# Shaping a nanobody against a FeoA-like protein

The surface this nanobody covers is largely nonpolar, made of a stretch of β-strand, a loop rich in proline and phenylalanine, and the sides of nearby helices. It belongs to the ferrous iron transporter FeoA-like domain-containing protein of an unclassified Candidatus Aminicenantes bacterium.

Target sequence: MISLLEAPQDKPLRIVAIQGPEGARRRLLSLGLRTGIMVELSSQAPFGGPVLVKDKEKGMCFALGRGIARRIQVDIVDGRK

Starting nanobody (VHH): QVKLEESGGGLVQAGRSLRLSCAASEHFSGLIAMGWFRQAPGKERESVAVIAILIDDKSYADSVKGRFTISRDNAKKTLYLQMNSLKPEDTAVYYCAAISQRDVGKPSWGQGTQVTVSS

Predicted complex (target, then binder):
Amino acid sequence: MISLLEAPQDKPLRIVAIQGPEGARRRLLSLGLRTGIMVELSSQAPFGGPVLVKDKEKGMCFALGRGIARRIQVDIVDGRK
Amino acid sequence: QVKLEESGGGLVQAGRSLRLSCAASEHFSGLIAMGWFRQAPGKERESVAVIAILIDDKSYADSVKGRFTISRDNAKKTLYLQMNSLKPEDTAVYYCAAISQRDVGKPSWGQGTQVTVSS
């Protein structure tokens, strides 16, 4: 597993862990960002600071600060499975 | 597409404060992020402050940390930039920008407002 901040862009990823204080984890959970979901890290970062993350199931995009993104651990999903 | 209109720019002495406003044409709930950017003559446009709308997370350029504060008023559909302890180096055209859920790859930009900081 790798940090979302270091993950390849525009590839299917699965959230496997979210680290950090309970309050931060609860906030992400309330937005549907939890272990087991599929996301993509967007190659488009028009704002320069935060990363853009797409929830693949719901089609919603989130801007995440880099500190938050670093605490989200993902696996790269092989689309041939 | 969300329309953005900046206001509050002007000429101000170094050490003083100024507050920029950005009125949006729609409620922030449909937006992914908003931010303030600036471009000085002869320089590239740079990020100043960004707010991630859904998680309410704020980030700042190192050059403005501790002096500038991004904030918003959801009821008024307005984004703010409070600029304290202004320096001549802050002189630039300041732009408001937004990313909508409907058009993720294509930010909307305001027309810009000039901020000039004199010695």
């Amino acid at each position: 597993m790798i940090s979302l901040l270091e993950a390849p862009q525009d590839k299917p990823l699965r959230i496997v862990a979210i680290q950090g204080p309970e309050g931060a984890r609860r906030r992400l959970l309330s937005l549907g960002l939890r272990t087991g979901i599929m996301v993509e890290l967007s190659s488009q970062a028009p704002f320069g600071g935060p990363v853009l993350v797409k929830d693949k199931e719901k089609g919603m995009c989130f801007a995440l600060g880099r500190g938050i993104a670093r605490r989200i651990q993902v696996d790269i999903v092989d689309g041939r499975k | 597409q969300v329309k953005l209109e900046e206001s509050g720019g002007g000429l101000v002495q170094a050490g003083r404060s100024l507050r920029l406003s950005c009125a949006a044409s729609e409620h922030f709930s449909g937006l992914i992020a908003m931010g303030w950017f600036r471009q000085a003559p002869g320089k590239e446009r740079e990020s100043v402050a960004v707010i991630a709308i859904l998680i309410d997370d704020k980030s700042y350029a190192d050059s403005v940390k501790g002096r500038f504060t991004i904030s918003r008023d959801n009821a008024k559909k307005t984004l703010y930039l409070q600029m304290n302890s202004l320096k001549p180096e802050d002189t630039a055209v300041y732009y408001c920008a937004a990313i909508s859920q409907r058009d993720v790859g294509k930010p909307s930009w305001g027309q810009g407002t000039q901020v000039t900081v004199s010695s």

Residues are numbered sequentially along each chain, not by an antibody scheme. All structures and binding changes here are computed predictions, not measurements.

At the start, the target's F47 lies among binder residues A33, F37, V50, A97, I99 and P107. The target's C61 to A63 strand meets the binder's I32 (CDR1), A52 and L54 (CDR2), and Q101 and V104 (CDR3). Binder L54, I55 and D57 reach the helices.

## CDR2 and its neighbours

When introduced into this binder, V50L/D57N/P107D is predicted to impair binding severely. Originally, binder V50 rests on target F47 and P50, binder P107 covers target P46 and F47, and binder D57 hydrogen-bonds to the backbone of target G65. The mutant cannot be placed reliably. A charge beside the nonpolar loop is a plausible cause, but the substitutions cannot be separated. The starting design remains the current lead.

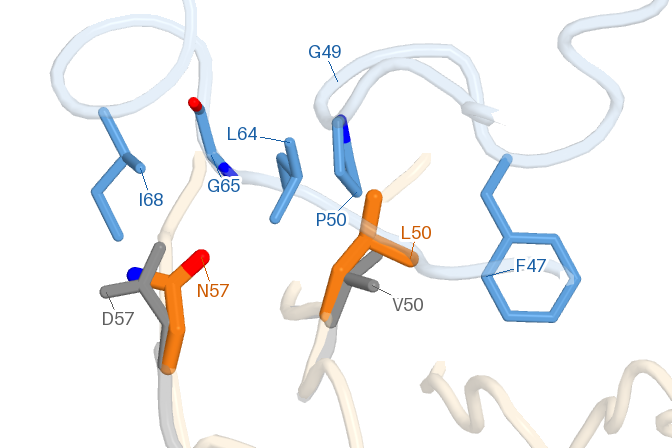
V50L and D57N overlaid on the earlier pose near target F47, P50, G65 and I68, with old side chains gray, new ones orange and target residues blue. Dashes in these pictures mark polar contacts in a single prediction; the text follows the consensus of the predictions, so the two can differ.

With A52N/L54R/I99E, the binder is expected to underperform the current lead by a wide margin. The old side chains make nonpolar contacts: A52 with target A63, L54 with target L31 and F62, and I99 with target P46 and F47. No dependable complex emerges, perhaps because the polar replacements would shed water without finding good partners.

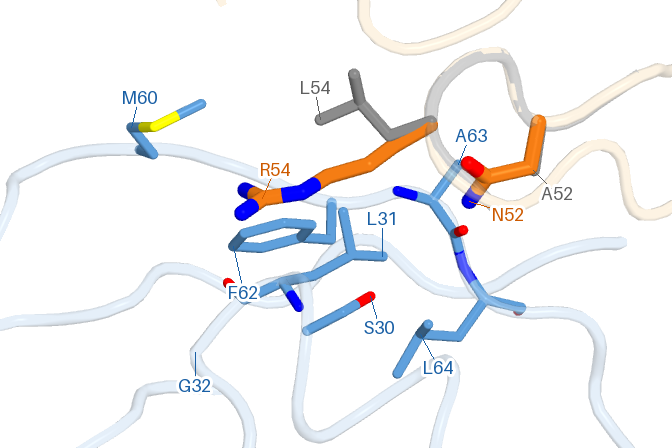
L54R and A52N overlaid on the earlier pose, near target L31, F62 and A63.

A52I/D57N is likely a major setback. Binder A52 lies against target A63, and binder D57 against target G65 and I68, but where their replacements sit is uncertain. Isoleucine branches close to the backbone and may crowd the strand, although D57N could also be responsible.

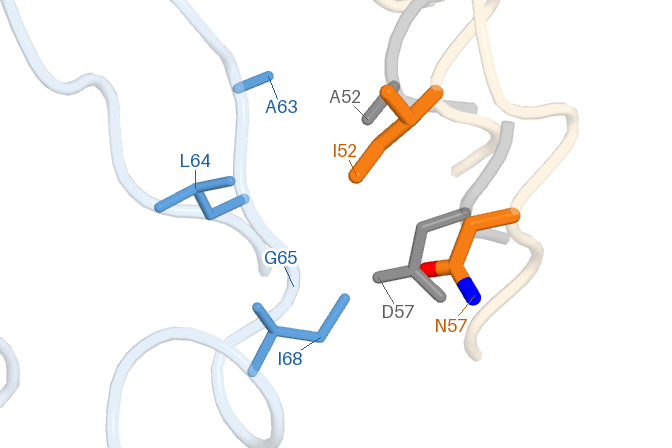
A52I and D57N beside target A63, L64, G65 and I68.

## CDR1, CDR3 and the target's phenylalanine loop

Set against the current lead, the I32V mutant is predicted to bind tighter. Like isoleucine, valine at this CDR1 position touches target C61, F62 and A63, so the contacts alone do not explain the gain. A smaller nonpolar side chain may simply settle more comfortably on the strand. I32V is carried forward.

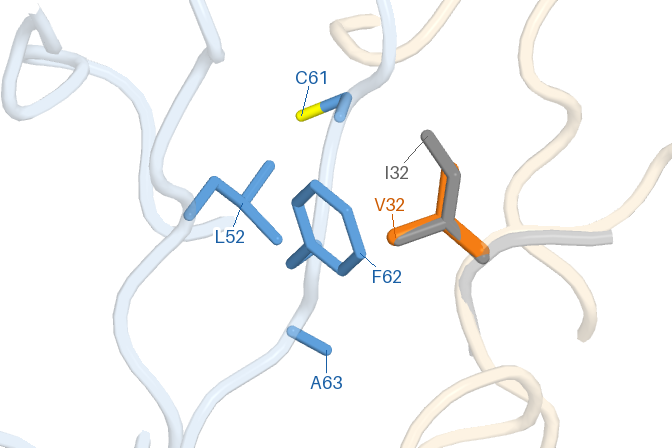
I32V beside target L52, C61, F62 and A63.

Built from this new lead, G35L is modelled as the weaker binder. In CDR1, glycine only grazes target F47, and leucine only grazes target G49 and P50. The binder's S47 gains a hydrogen bond to the backbone of target G48, but binder A33, F37 and V50 all lose target F47. Glycine has no side chain, and probably leaves room that the ring needs.

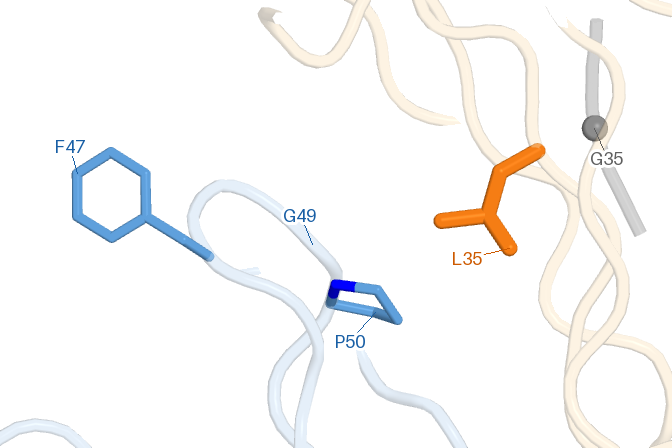
G35L beside target F47, G49 and P50.

The modelled interface after I99D/V104G/G105T is much less stable. In the current lead's CDR3, I99 covers target P46 and F47, V104 meets target L52 and C61, and the G105 backbone hydrogen-bonds to target Q44. The mutant has no convincing docked arrangement. Added charge, lost nonpolar surface and reduced freedom at position 105 could each contribute.

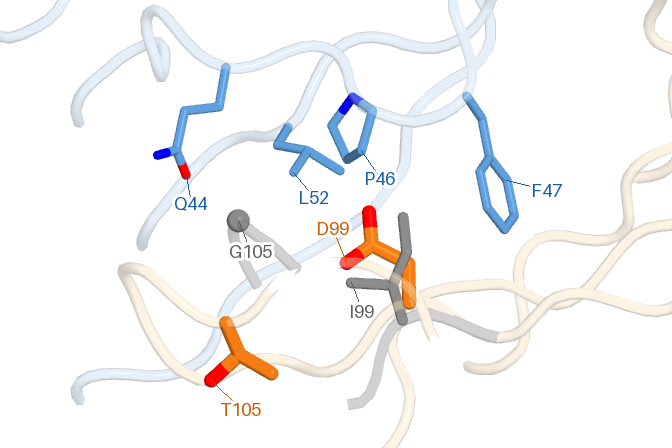
I99D and G105T overlaid on the earlier pose, near target Q44, P46, F47 and L52.

## Along the target's strand

Introducing A52G has no clear effect on predicted binding. Glycine keeps only a faint touch on target A63, and binder L54 loses target L31. Meanwhile binder I55 gains target F62, and binder D57 gains a hydrogen bond to the backbone of target G65. These shifts may cancel out, and the current lead keeps alanine.

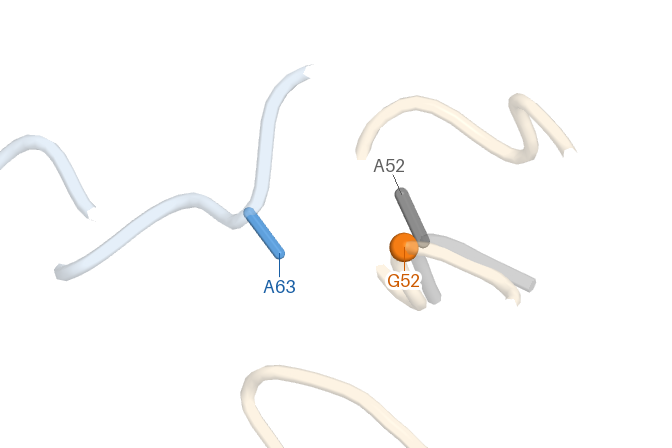
A52G beside target A63.

V32S/G35A/D57E is computed to fall far short of the current lead. Beforehand, binder V32 lies on target C61 to A63, binder G35 borders target F47, and binder D57 leans on target I68. The new contacts cannot be trusted. Serine may be too polar for the strand, and even alanine may intrude on the ring's space.

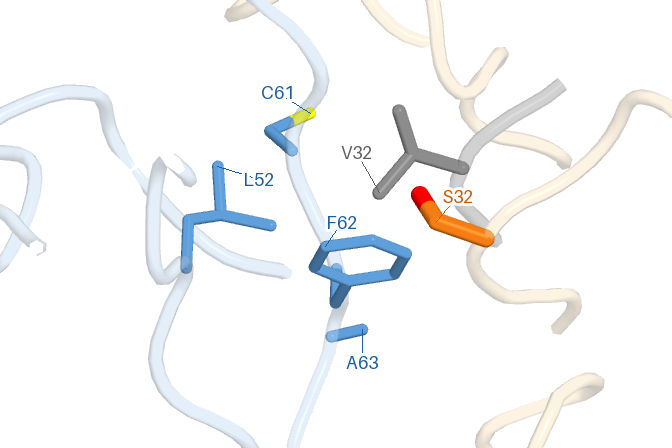
V32S beside target L52, C61, F62 and A63.

G35V/A52L/I55L is likely a step backward. Binder L52 reaches beyond target A63 to P50 and L64, while binder L55 keeps target R27 and L31 but loses L28. Binder V35 and S47 now press on target F47, yet binder A33, A97 and P107 let go of it. This echoes G35L and suggests that filling position 35 displaces the ring, though valine is not tested alone.

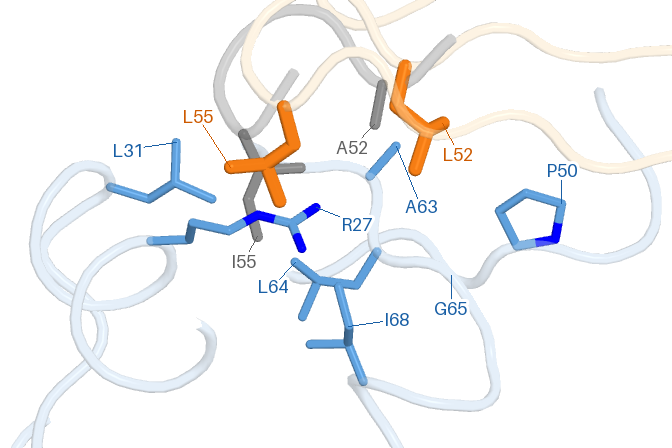
I55L and A52L beside target R27, L31, P50, A63 and L64.

The A52G/D57E mutant and the current lead are predicted to bind about equally. Glutamate, longer than aspartate by one carbon, keeps target I68 and adds a hydrogen bond to the backbone of target G65. The other shifts repeat those of A52G alone, where aspartate makes the same bond, so the extra length seems to add little. Neither substitution is kept.

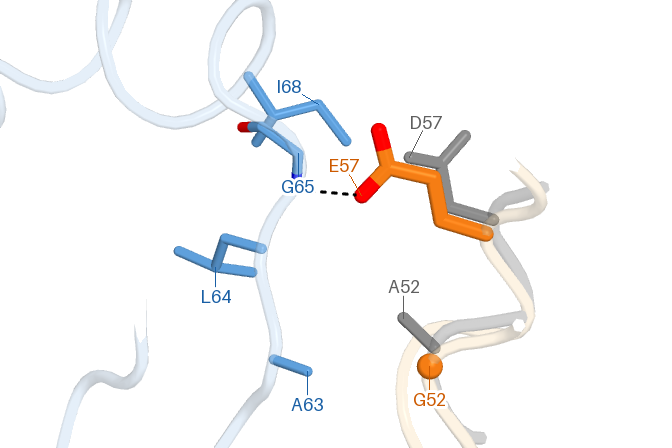
D57E and A52G beside target A63, L64, G65 and I68.

Made from the same lead, D57E/P107A is expected to be the stronger binder. Binder E57 again touches target I68 and bonds to the backbone of target G65. In CDR3, alanine keeps target F47 but gives up proline's contact with target P46. Since D57E adds little alongside A52G, relaxing proline's backbone constraint may matter, but no mutant isolates it. Both substitutions are carried forward.

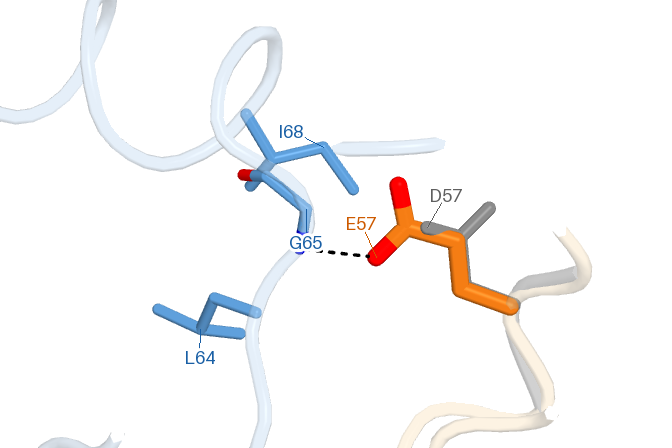
D57E beside target L64, G65 and I68.

After V50I/A52M/L54F, the predicted interface is more stable. Each of these CDR2 residues keeps its partners and extends its reach: I50 adds target P50, M52 adds target P50, L64 and G65, and F54 adds target L31 to M60 and F62. Binder I55 also picks up target I68.

Larger nonpolar side chains plausibly cover this surface more completely, and unbranched methionine can bend along the strand. The credit belongs to the set, which joins the current lead.

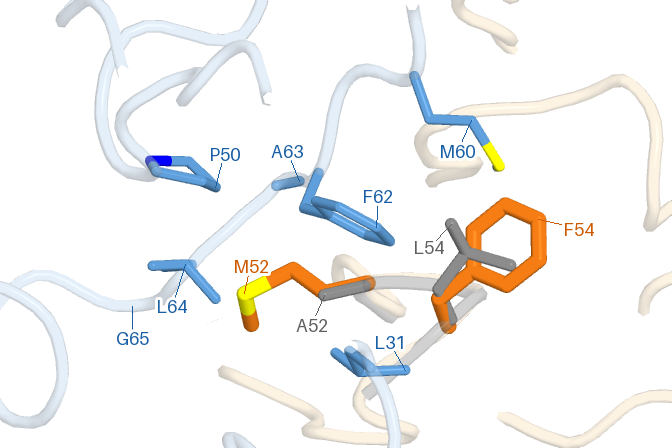
L54F and A52M beside target L31, P50, M60, F62, A63, L64 and G65.

## The flanking loops and the target's helices

In this binder, V32M is predicted to impair binding. Methionine keeps target C61 and F62 and reaches target L52, but gives up valine's contact with target A63. Together with I32V, this suggests that a compact side chain fits this part of CDR1 best. Valine stays.

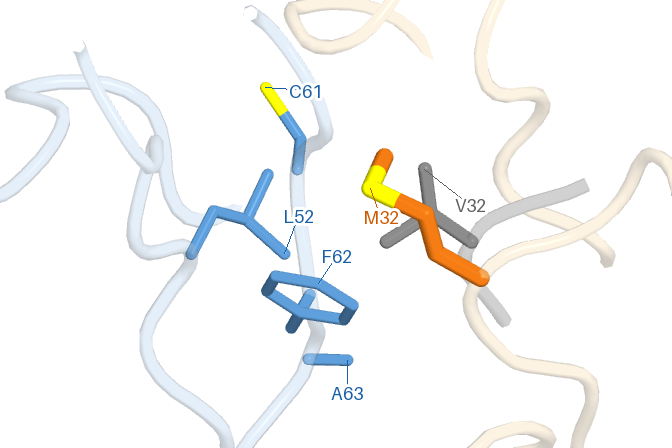
V32M beside target L52, C61, F62 and A63.

With A97S/G105I, the binder is expected to underperform the current lead badly. Binder A97 helps enclose target F47, while binder G105 merely brushes target Q44 and P46. The mutant's position on the target is unresolved. A hydroxyl beside the ring may be unfavorable, or isoleucine may prevent a CDR3 shape that glycine allows.

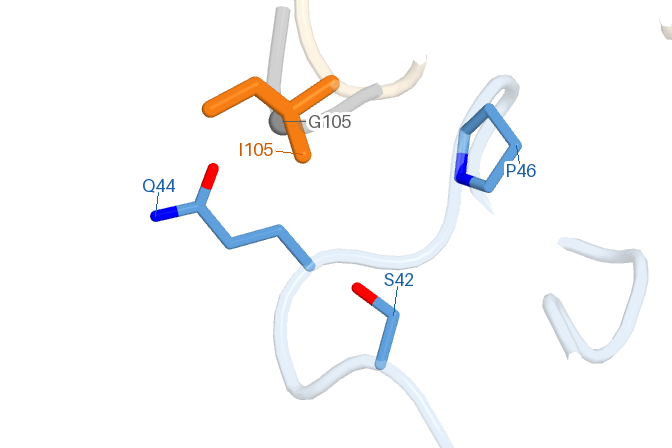
G105I beside target S42, Q44 and P46.

E57D is likely a wash. Aspartate trades contact with target I68 for a salt bridge to target R27, while binder M52, F54 and I55 lose target G65, L31 and L28, respectively. The charge pair may just offset the lost packing. The current lead keeps glutamate.

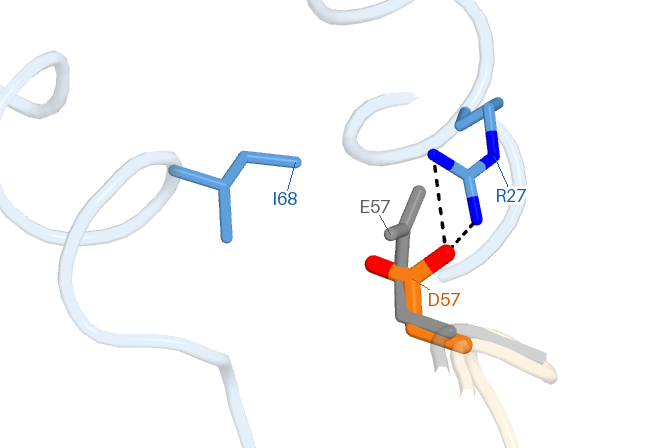
E57D beside target R27 and I68.

Compared with the current lead, A33W/I55D/K106Y is predicted to bind far more weakly. Binder I55 normally nestles among target L28, L31, L64 and I68, a poor environment for a carboxylate. Binder A33 adjoins target F47, where tryptophan may not fit, and binder K106 only skims target P46. With no reliable placement for the mutant, these explanations remain guesses.

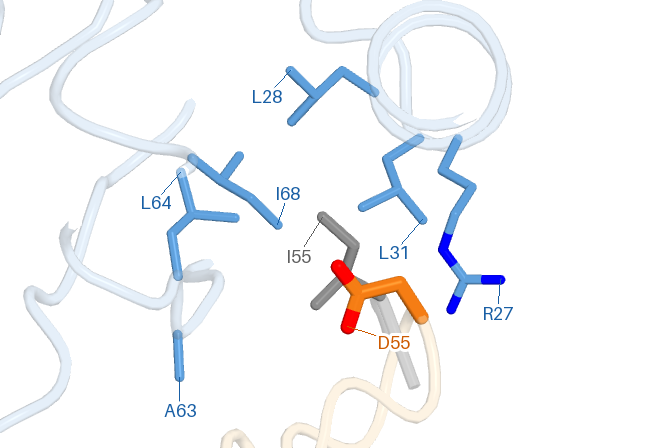
I55D overlaid on the earlier pose, near target R27, L28, L31, L64 and I68.

## Around target P46, F47 and P50

Built from the current lead, I50V/M52L/I99E is computed to be the weaker binder. Binder V50 loses target P50, and binder L52 loses target G65. Binder E99 keeps target P46 and F47 and even hydrogen-bonds to the latter's backbone. However, binder V32 and V104 gain target P46, while V32 loses target F62 and A63 and V104 loses target C61. The new bond apparently does not repay the disrupted strand contacts.

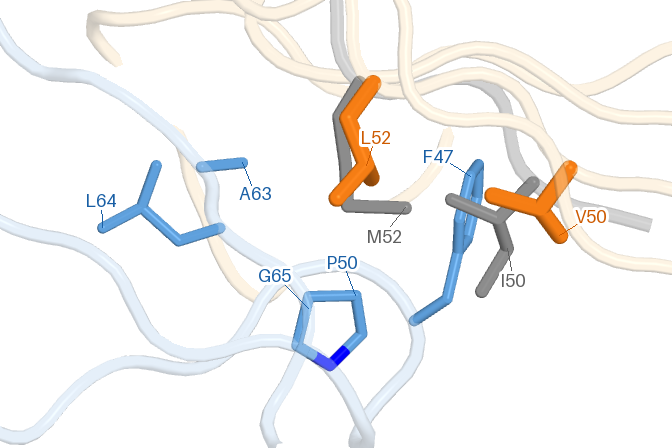
M52L and I50V beside target F47, P50, A63, L64 and G65.

The interface after M52D/I99M is predicted to be far less stable. Binder M52 spans target P50 and A63 to G65, and binder I99 covers target P46 and F47, but no trustworthy geometry is available for their replacements. Short, charged aspartate is the likelier culprit, since position 99 stays nonpolar, though neither substitution is isolated.

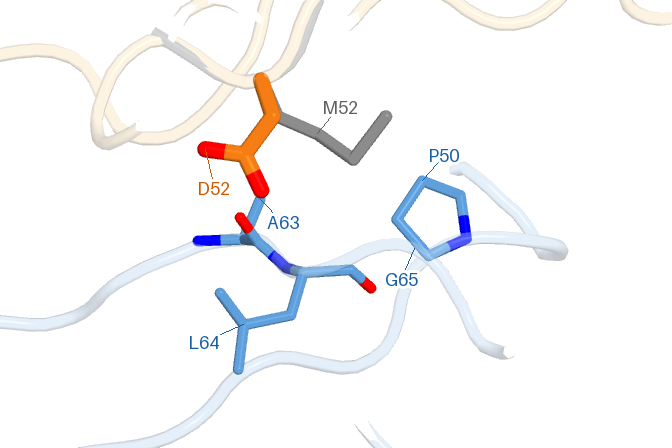
M52D overlaid on the earlier pose, near target P50, A63, L64 and G65.

## The whole interface

The best design carries I32V/V50I/A52M/L54F/D57E/P107A. Its interface is modelled with confidence, and it is predicted to bind far better than the starting nanobody.

Final sequence: QVKLEESGGGLVQAGRSLRLSCAASEHFSGLVAMGWFRQAPGKERESVAIIMIFIDEKSYADSVKGRFTISRDNAKKTLYLQMNSLKPEDTAVYYCAAISQRDVGKASWGQGTQVTVSS

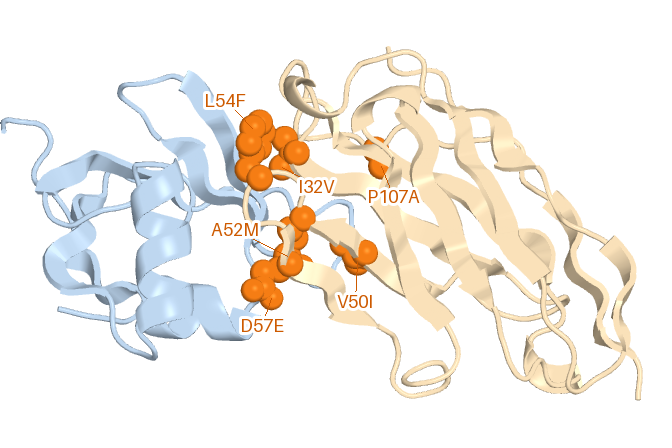
The final complex, with the target pale blue, the binder pale orange and the side chains that differ from the start as orange spheres.

The predictions favor a nonpolar pocket with room for target F47, lined by binder A33, F37, I50, A97, I99 and A107, with glycine at binder position 35. Along the target's strand they favor the binder's compact V32 and, as a set with I50, the larger M52 and F54, while binder Q101 and V104 hold target C61. Toward the helices, binder I55 supplies nonpolar packing, and either acidic residue serves at binder position 57.

They disfavor bulk at binder position 35 and a long side chain at 32. Charge at binder positions 52, 54, 55, 99 and 107 also looks best avoided: every mutant that introduces it fares worse, although always in company with other substitutions.